The target is a bacterial methylmalonyl-CoA epimerase, an enzyme that interconverts the two epimers of methylmalonyl-CoA. Its site for the binder, a nanobody, spans the face of a helix and a neighbouring patch where nonpolar side chains lie among basic ones. Every structure and every effect on binding described here is computed, not measured.

Target sequence: MLNGLDHIGIAVADLEQAVPLWLKITGGKLVHREIVASQKVEVAVIEIGSLHVELLRGVSDDSPIAKFIAARGAGIHHIALRSTAAQEELDRLKQTGVRLIDETVRTGAEDSRVGFIHPKSVEGVLLEVVEPGHK

Starting nanobody: QVQLVESGGGLVQAGGSLRLSCAASGYIGDVLLLGWFRQAPGKEREGVAAMALRNDKTLYADSVKGRFTISRDKGKNTVYLQMDSLKPEDTATYYCAADEVPGYSPDEYQWGQGTQVTVSS

Residues are numbered sequentially along each chain, not by an antibody scheme. At the outset, all three of the binder's recognition loops, CDR1 to CDR3, touch the target helix bearing K67, A70, A71 and R72. CDR3 also reaches target R99, I101, H118 and P119, while the framework meets target D61. Each round modifies the working design, the best one so far.

The first round combines P102Y, G103E and Y104D in CDR3, after which the predicted affinity is lower. Originally, binder P102 rests on target K67 and A71, G103 grazes the surface, and Y104 lies against target I101 and F116. The variant cannot be placed reliably, so its contacts are unknown. Two new carboxylates may be costly beside a partly nonpolar surface, but no single replacement can be blamed. The starting design is retained.

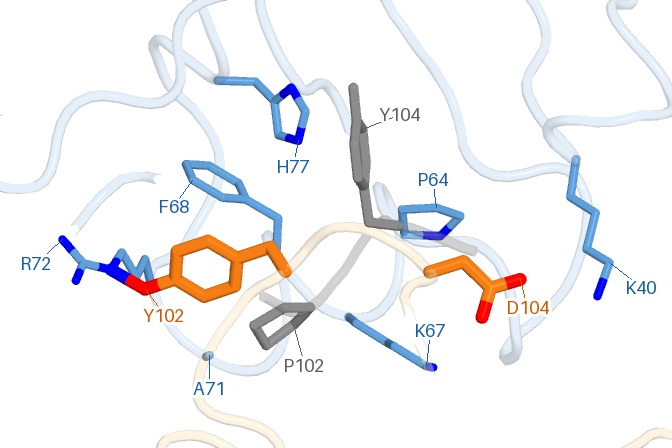
P102Y and Y104D near target K67, F68, A71 and H77, with old side chains in gray, new ones in orange and target residues in blue. The close-ups each come from a single predicted structure, whose polar contacts are dashed; the description keeps to bonds found in a majority of the models.

Carrying L33P in CDR1, the binder forms a far weaker predicted interaction than the working design does. The leucine lies against target K67 and A71, whereas the proline variant has no dependable pose. Proline has less reach and constrains the backbone, and either property could unsettle this contact. Leucine stays.

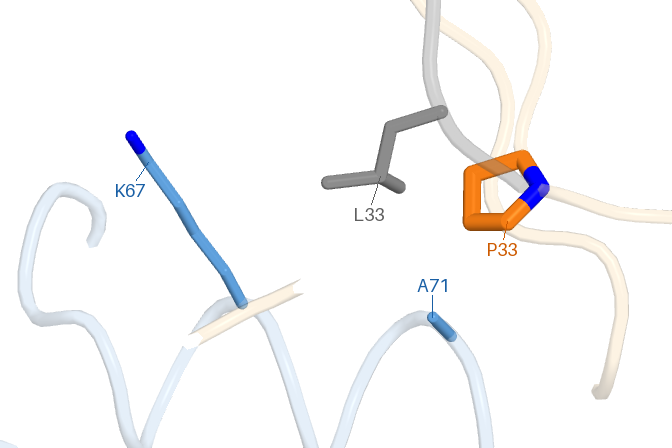
L33P beside target K67 and A71.

The L59I variant's modelled grip is looser than before. In CDR2, L59 touches target D61, K67 and A70, and no trustworthy arrangement emerges with isoleucine. The two side chains are equal in size and similarly nonpolar, which suggests that the position of the branch matters. The replacement is dropped.

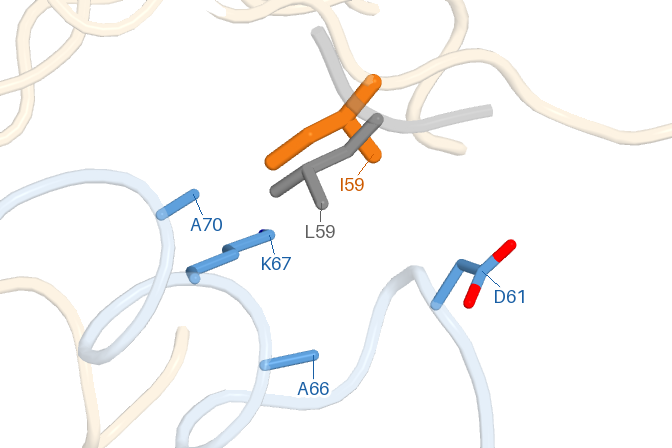
L59I among target D61, A66, K67 and A70.

The next round, L33E, registers a large fall in computed affinity. A glutamate might seem a natural partner for target K67, but the variant finds no convincing pose. Lysine also offers a stretch of hydrocarbon, and covering that stretch and target A71 with leucine plausibly matters more than matching the charge. Leucine again stays.

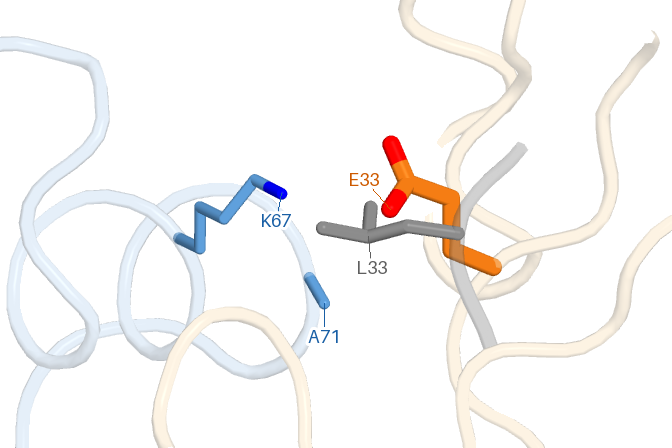
L33E beside target K67 and A71.

After V101F in CDR3, the binder is predicted to bind more tightly. Valine touches target H118 and P119, and phenylalanine keeps both while extending to K120. A broad ring probably covers this patch more fully, although the surroundings also change. Binder Y104 moves from target I101 and F116 to F68, H77 and P119, and binder D30 loses its salt bridge to target K120. V101F enters the working design.

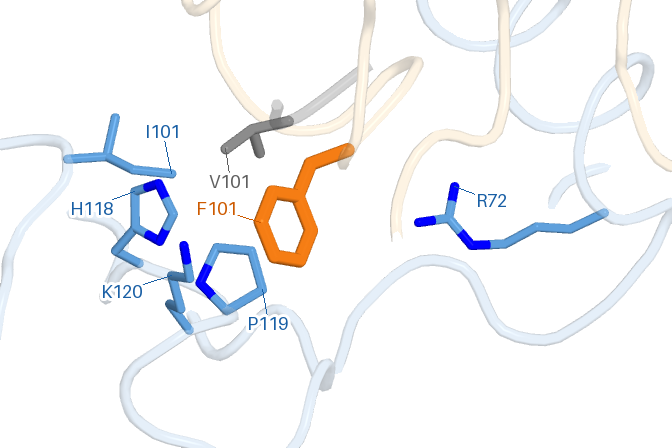
V101F with target H118, P119 and K120.

Consider next F101W, P102L and E108D, all in CDR3, which together help predicted binding. Tryptophan covers the same target residues as phenylalanine. Binder position 102 gives up packing on target K67 and A71, along with a backbone hydrogen bond to R72, and its leucine settles against target F68. The shorter acid at binder position 108 keeps the salt bridge to target R99 and the hydrogen bond to H118, and now also presses against that histidine.

Elsewhere, binder Y104 regains target I101, while binder L33 leaves target A71. A salt bridge from binder E100 to target K120 and a backbone hydrogen bond from binder G103 to target H77 also disappear. Better packing may outweigh these losses, but the credit belongs to the set. All three replacements are carried forward.

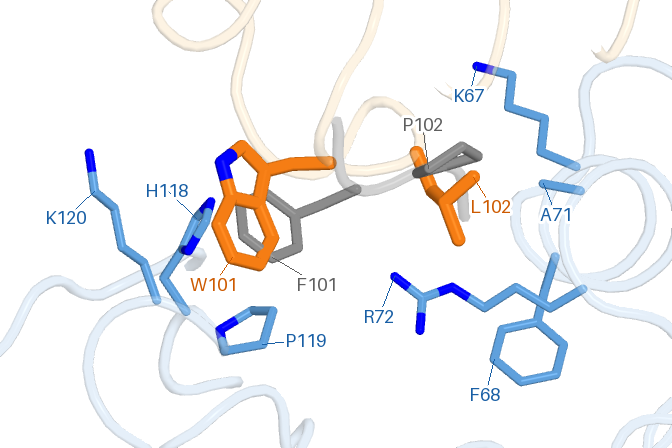
F101W and P102L with target K67, F68, A71, H118, P119 and K120.

After L32Q in CDR1 and Y104N and Y109L in CDR3, the computed affinity is lower. Binder L32 and Y109 only brush the target beforehand; Q32 gains a hydrogen bond to target R72, and L109 makes no lasting contact. Binder N104 touches target P64, abandoning the tyrosine's partners I101, P119 and L126. Uncovering that nonpolar patch is a plausible cost, apparently not repaid by new contacts from binder L33 and L102 to the helix. The set is discarded.

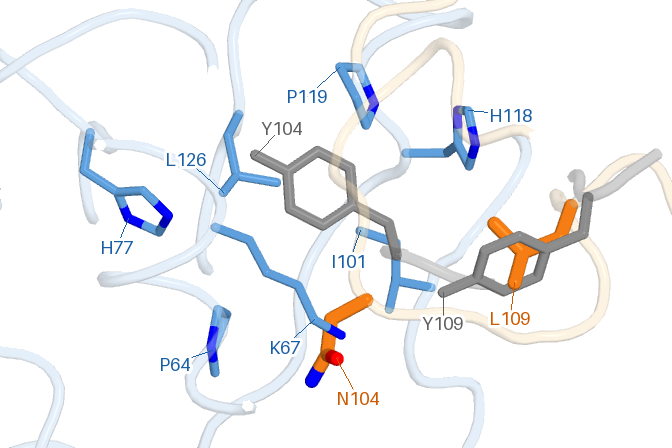
Y104N and Y109L with target P64, K67, I101, P119 and L126.

Carrying L102F, the binder forms a predicted interaction that roughly matches that of the working design. The ring keeps target F68 and adds K67, A71 and R72. Binder Y104 also gains contact with target P64 and a hydrogen bond to H77, and binder Y109 a hydrogen bond to target K67. The contacts do not explain why these additions bring no clear benefit. L102 is retained.

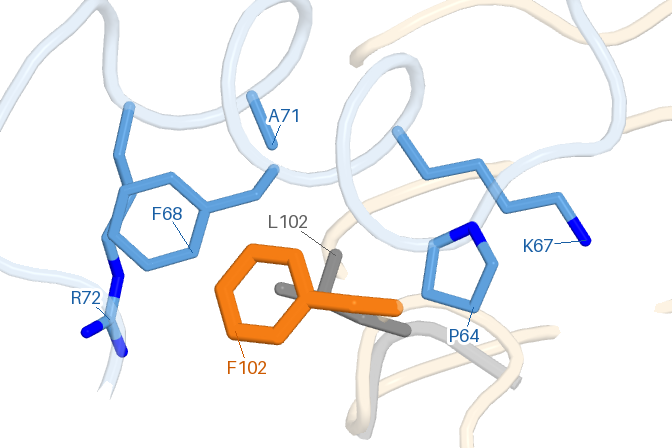
L102F with target K67, F68, A71 and R72.

With L32F, Y104M and D108S, the modelled grip is far looser than before, and the binder's placement is uncertain. Serine lacks the charge that binder D108 offers to target R99, and flexible methionine may cover target I101, P119 and L126 less well than a ring. Extra bulk at binder position 32, which skims target A71 and R72, could also contribute. None is adopted.

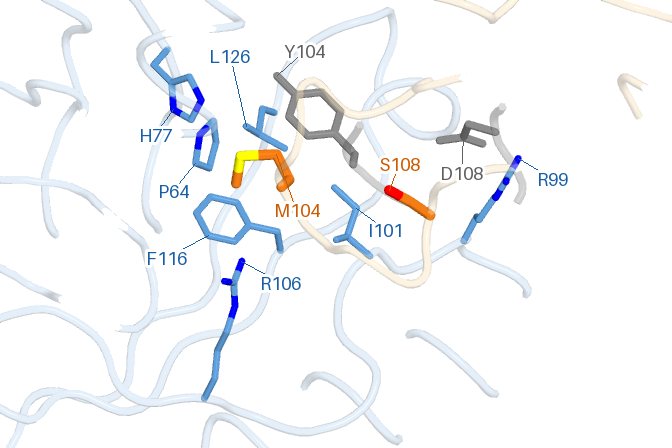
Y104M and D108S with target H77, R99, I101 and L126.

The round joining W101F, Y104N and P106S in CDR3 registers a fall in predicted affinity. Binder F101 holds target H118 and K120 but loses P119, and N104 again trades the nonpolar patch for target P64. Binder position 106 has no stable partner in either form. Although binder L33 and L102 gain helix contacts, both aromatic contacts with target P119 are gone, which may explain the decline. The working design stands.

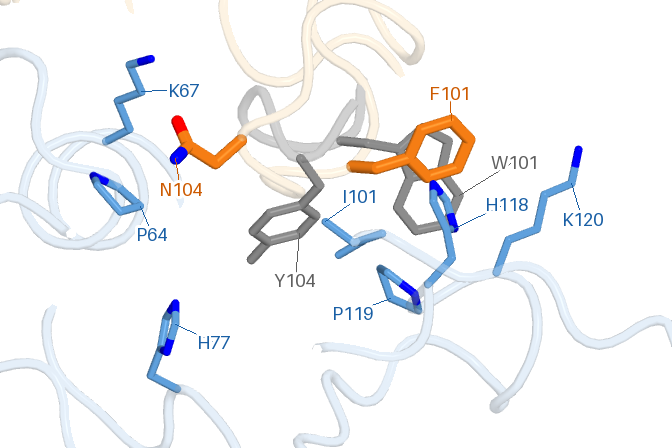
W101F and Y104N with target P64, I101, H118, P119 and K120.

After L59I, now made in the current working design, the binder is expected to bind far more loosely. Isoleucine keeps target D61, K67 and A70 but loses A66, and the backbone hydrogen bond between neighbouring binder Y60 and target D61 is lost. Branching next to the backbone may both shorten the side chain's reach and disturb its neighbour, a reading consistent with the earlier L59I round. Leucine is kept.

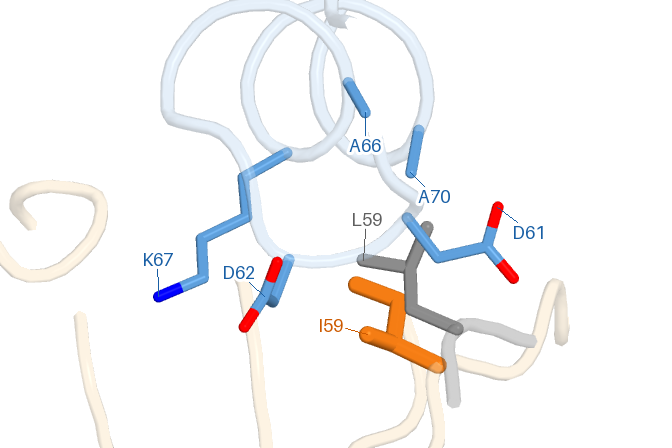
L59I with target D61, D62, A66, K67 and A70.

Take next I28L in CDR1, which leaves predicted binding about the same. Neither side chain has a persistent contact with the target, so exchanging these isomers probably matters little here. The working design keeps isoleucine.

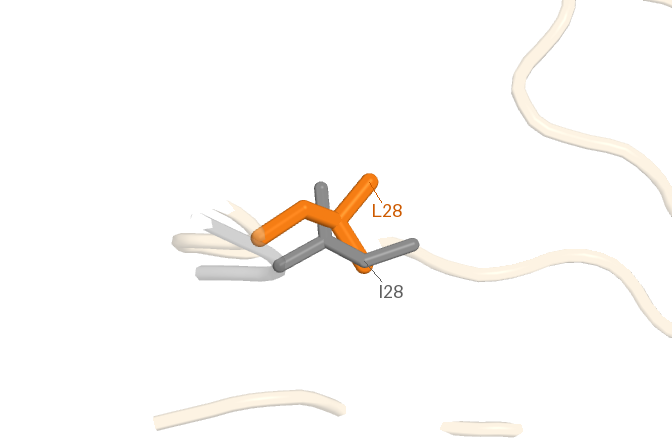
I28L, with no target residue near enough to be drawn.

After R54W and K57I in CDR2 and Y104F in CDR3, the predicted affinity is much lower. Binder R54 donates a hydrogen bond to the backbone of target A71 and lies against R72, whereas tryptophan merely grazes A71. Binder I57 still touches target A70, and F104 keeps the tyrosine's nonpolar partners. The contacts point to the loss of arginine, though the round does not isolate it. All three are set aside.

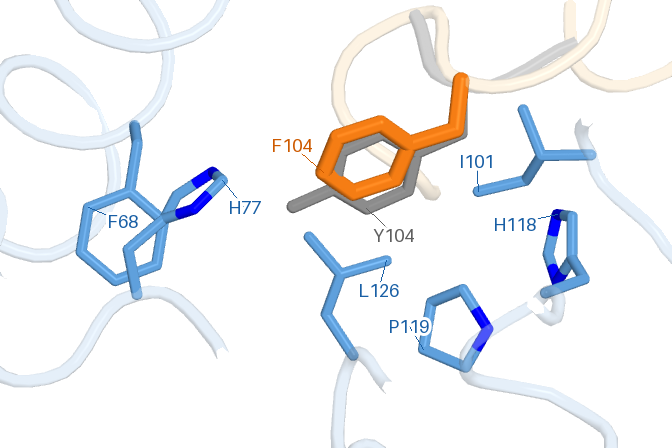
Y104F with target F68, H77, I101, P119 and L126.

Carrying R54I, L59H and W101Y, the binder forms a far weaker computed interaction, with no reliable pose. Isoleucine cannot supply the arginine's hydrogen bond to target A71, histidine brings a polar ring where leucine fits against the helix, and tyrosine offers target H118, P119 and K120 a smaller face. Any of these could contribute, and the working design is unchanged.

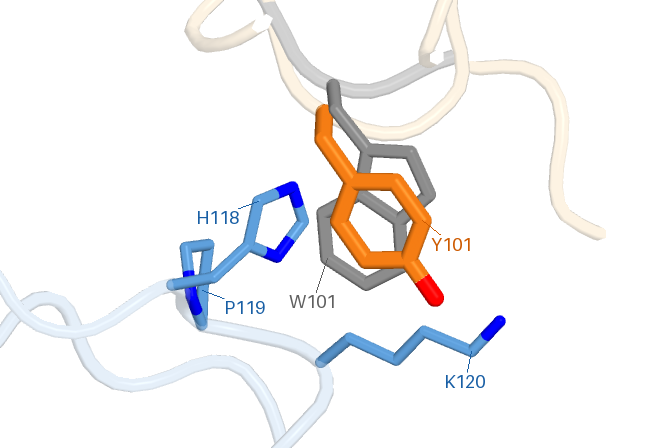
W101Y beside target H118, P119 and K120.

With A52Y in CDR2 and Y104W and Y109D in CDR3, the predicted grip is much looser, and the complex cannot be modelled with confidence. Larger rings may crowd the places where binder A52 meets target A70 and binder Y104 meets the nonpolar patch. The effect of an acid at binder position 109, previously just within reach of target K67, cannot be separated from theirs. These replacements are not kept.

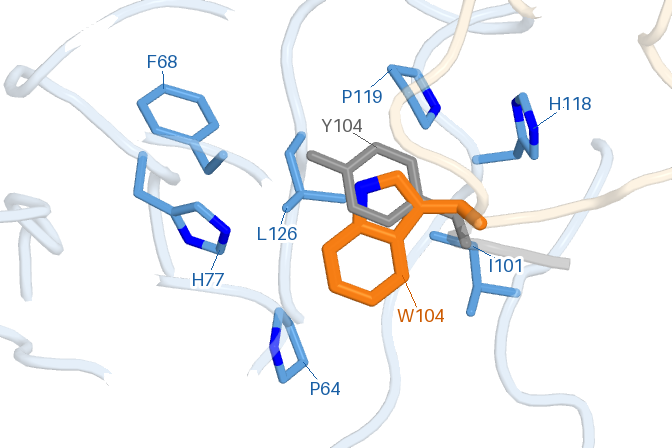
Y104W with target F68, H77, I101, P119 and L126.

The best design overall differs from the start by V101W, P102L and E108D. Its predicted binding is far better than that of the starting nanobody, and its interface is modelled with moderate confidence.

Final nanobody: QVQLVESGGGLVQAGGSLRLSCAASGYIGDVLLLGWFRQAPGKEREGVAAMALRNDKTLYADSVKGRFTISRDKGKNTVYLQMDSLKPEDTATYYCAADEWLGYSPDDYQWGQGTQVTVSS

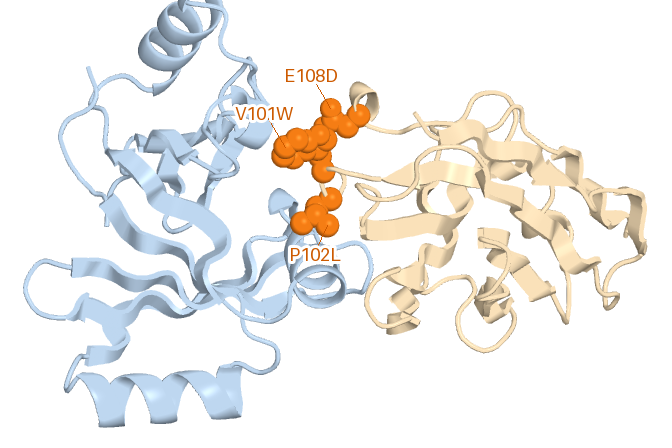
The whole final complex, with the target in pale blue, the binder in pale orange and side chains that differ from the start as orange spheres.

Against this target, the predictions favor a CDR3 with a large aromatic side chain at position 101 over target H118, P119 and K120, and leucine or phenylalanine at 102 against target F68. They also favor keeping binder Y104 on target I101, P119 and L126, and an acid at binder position 108 facing target R99 and H118, although neither position is ever varied alone.

Along the target helix, they favor leucines at binder positions 33 and 59. In the model these are supported by binder A52 and K57 on target A70, by hydrogen bonds from binder R54 and N55 to the helix backbone, and by framework Y60 and K65 holding target D61. The clearest things to avoid in the binder are proline or glutamate at 33 and isoleucine at 59. Combined replacements also caution against small polar residues at 104, bulk at 52, and removing the arginine at 54 or the charge at 108.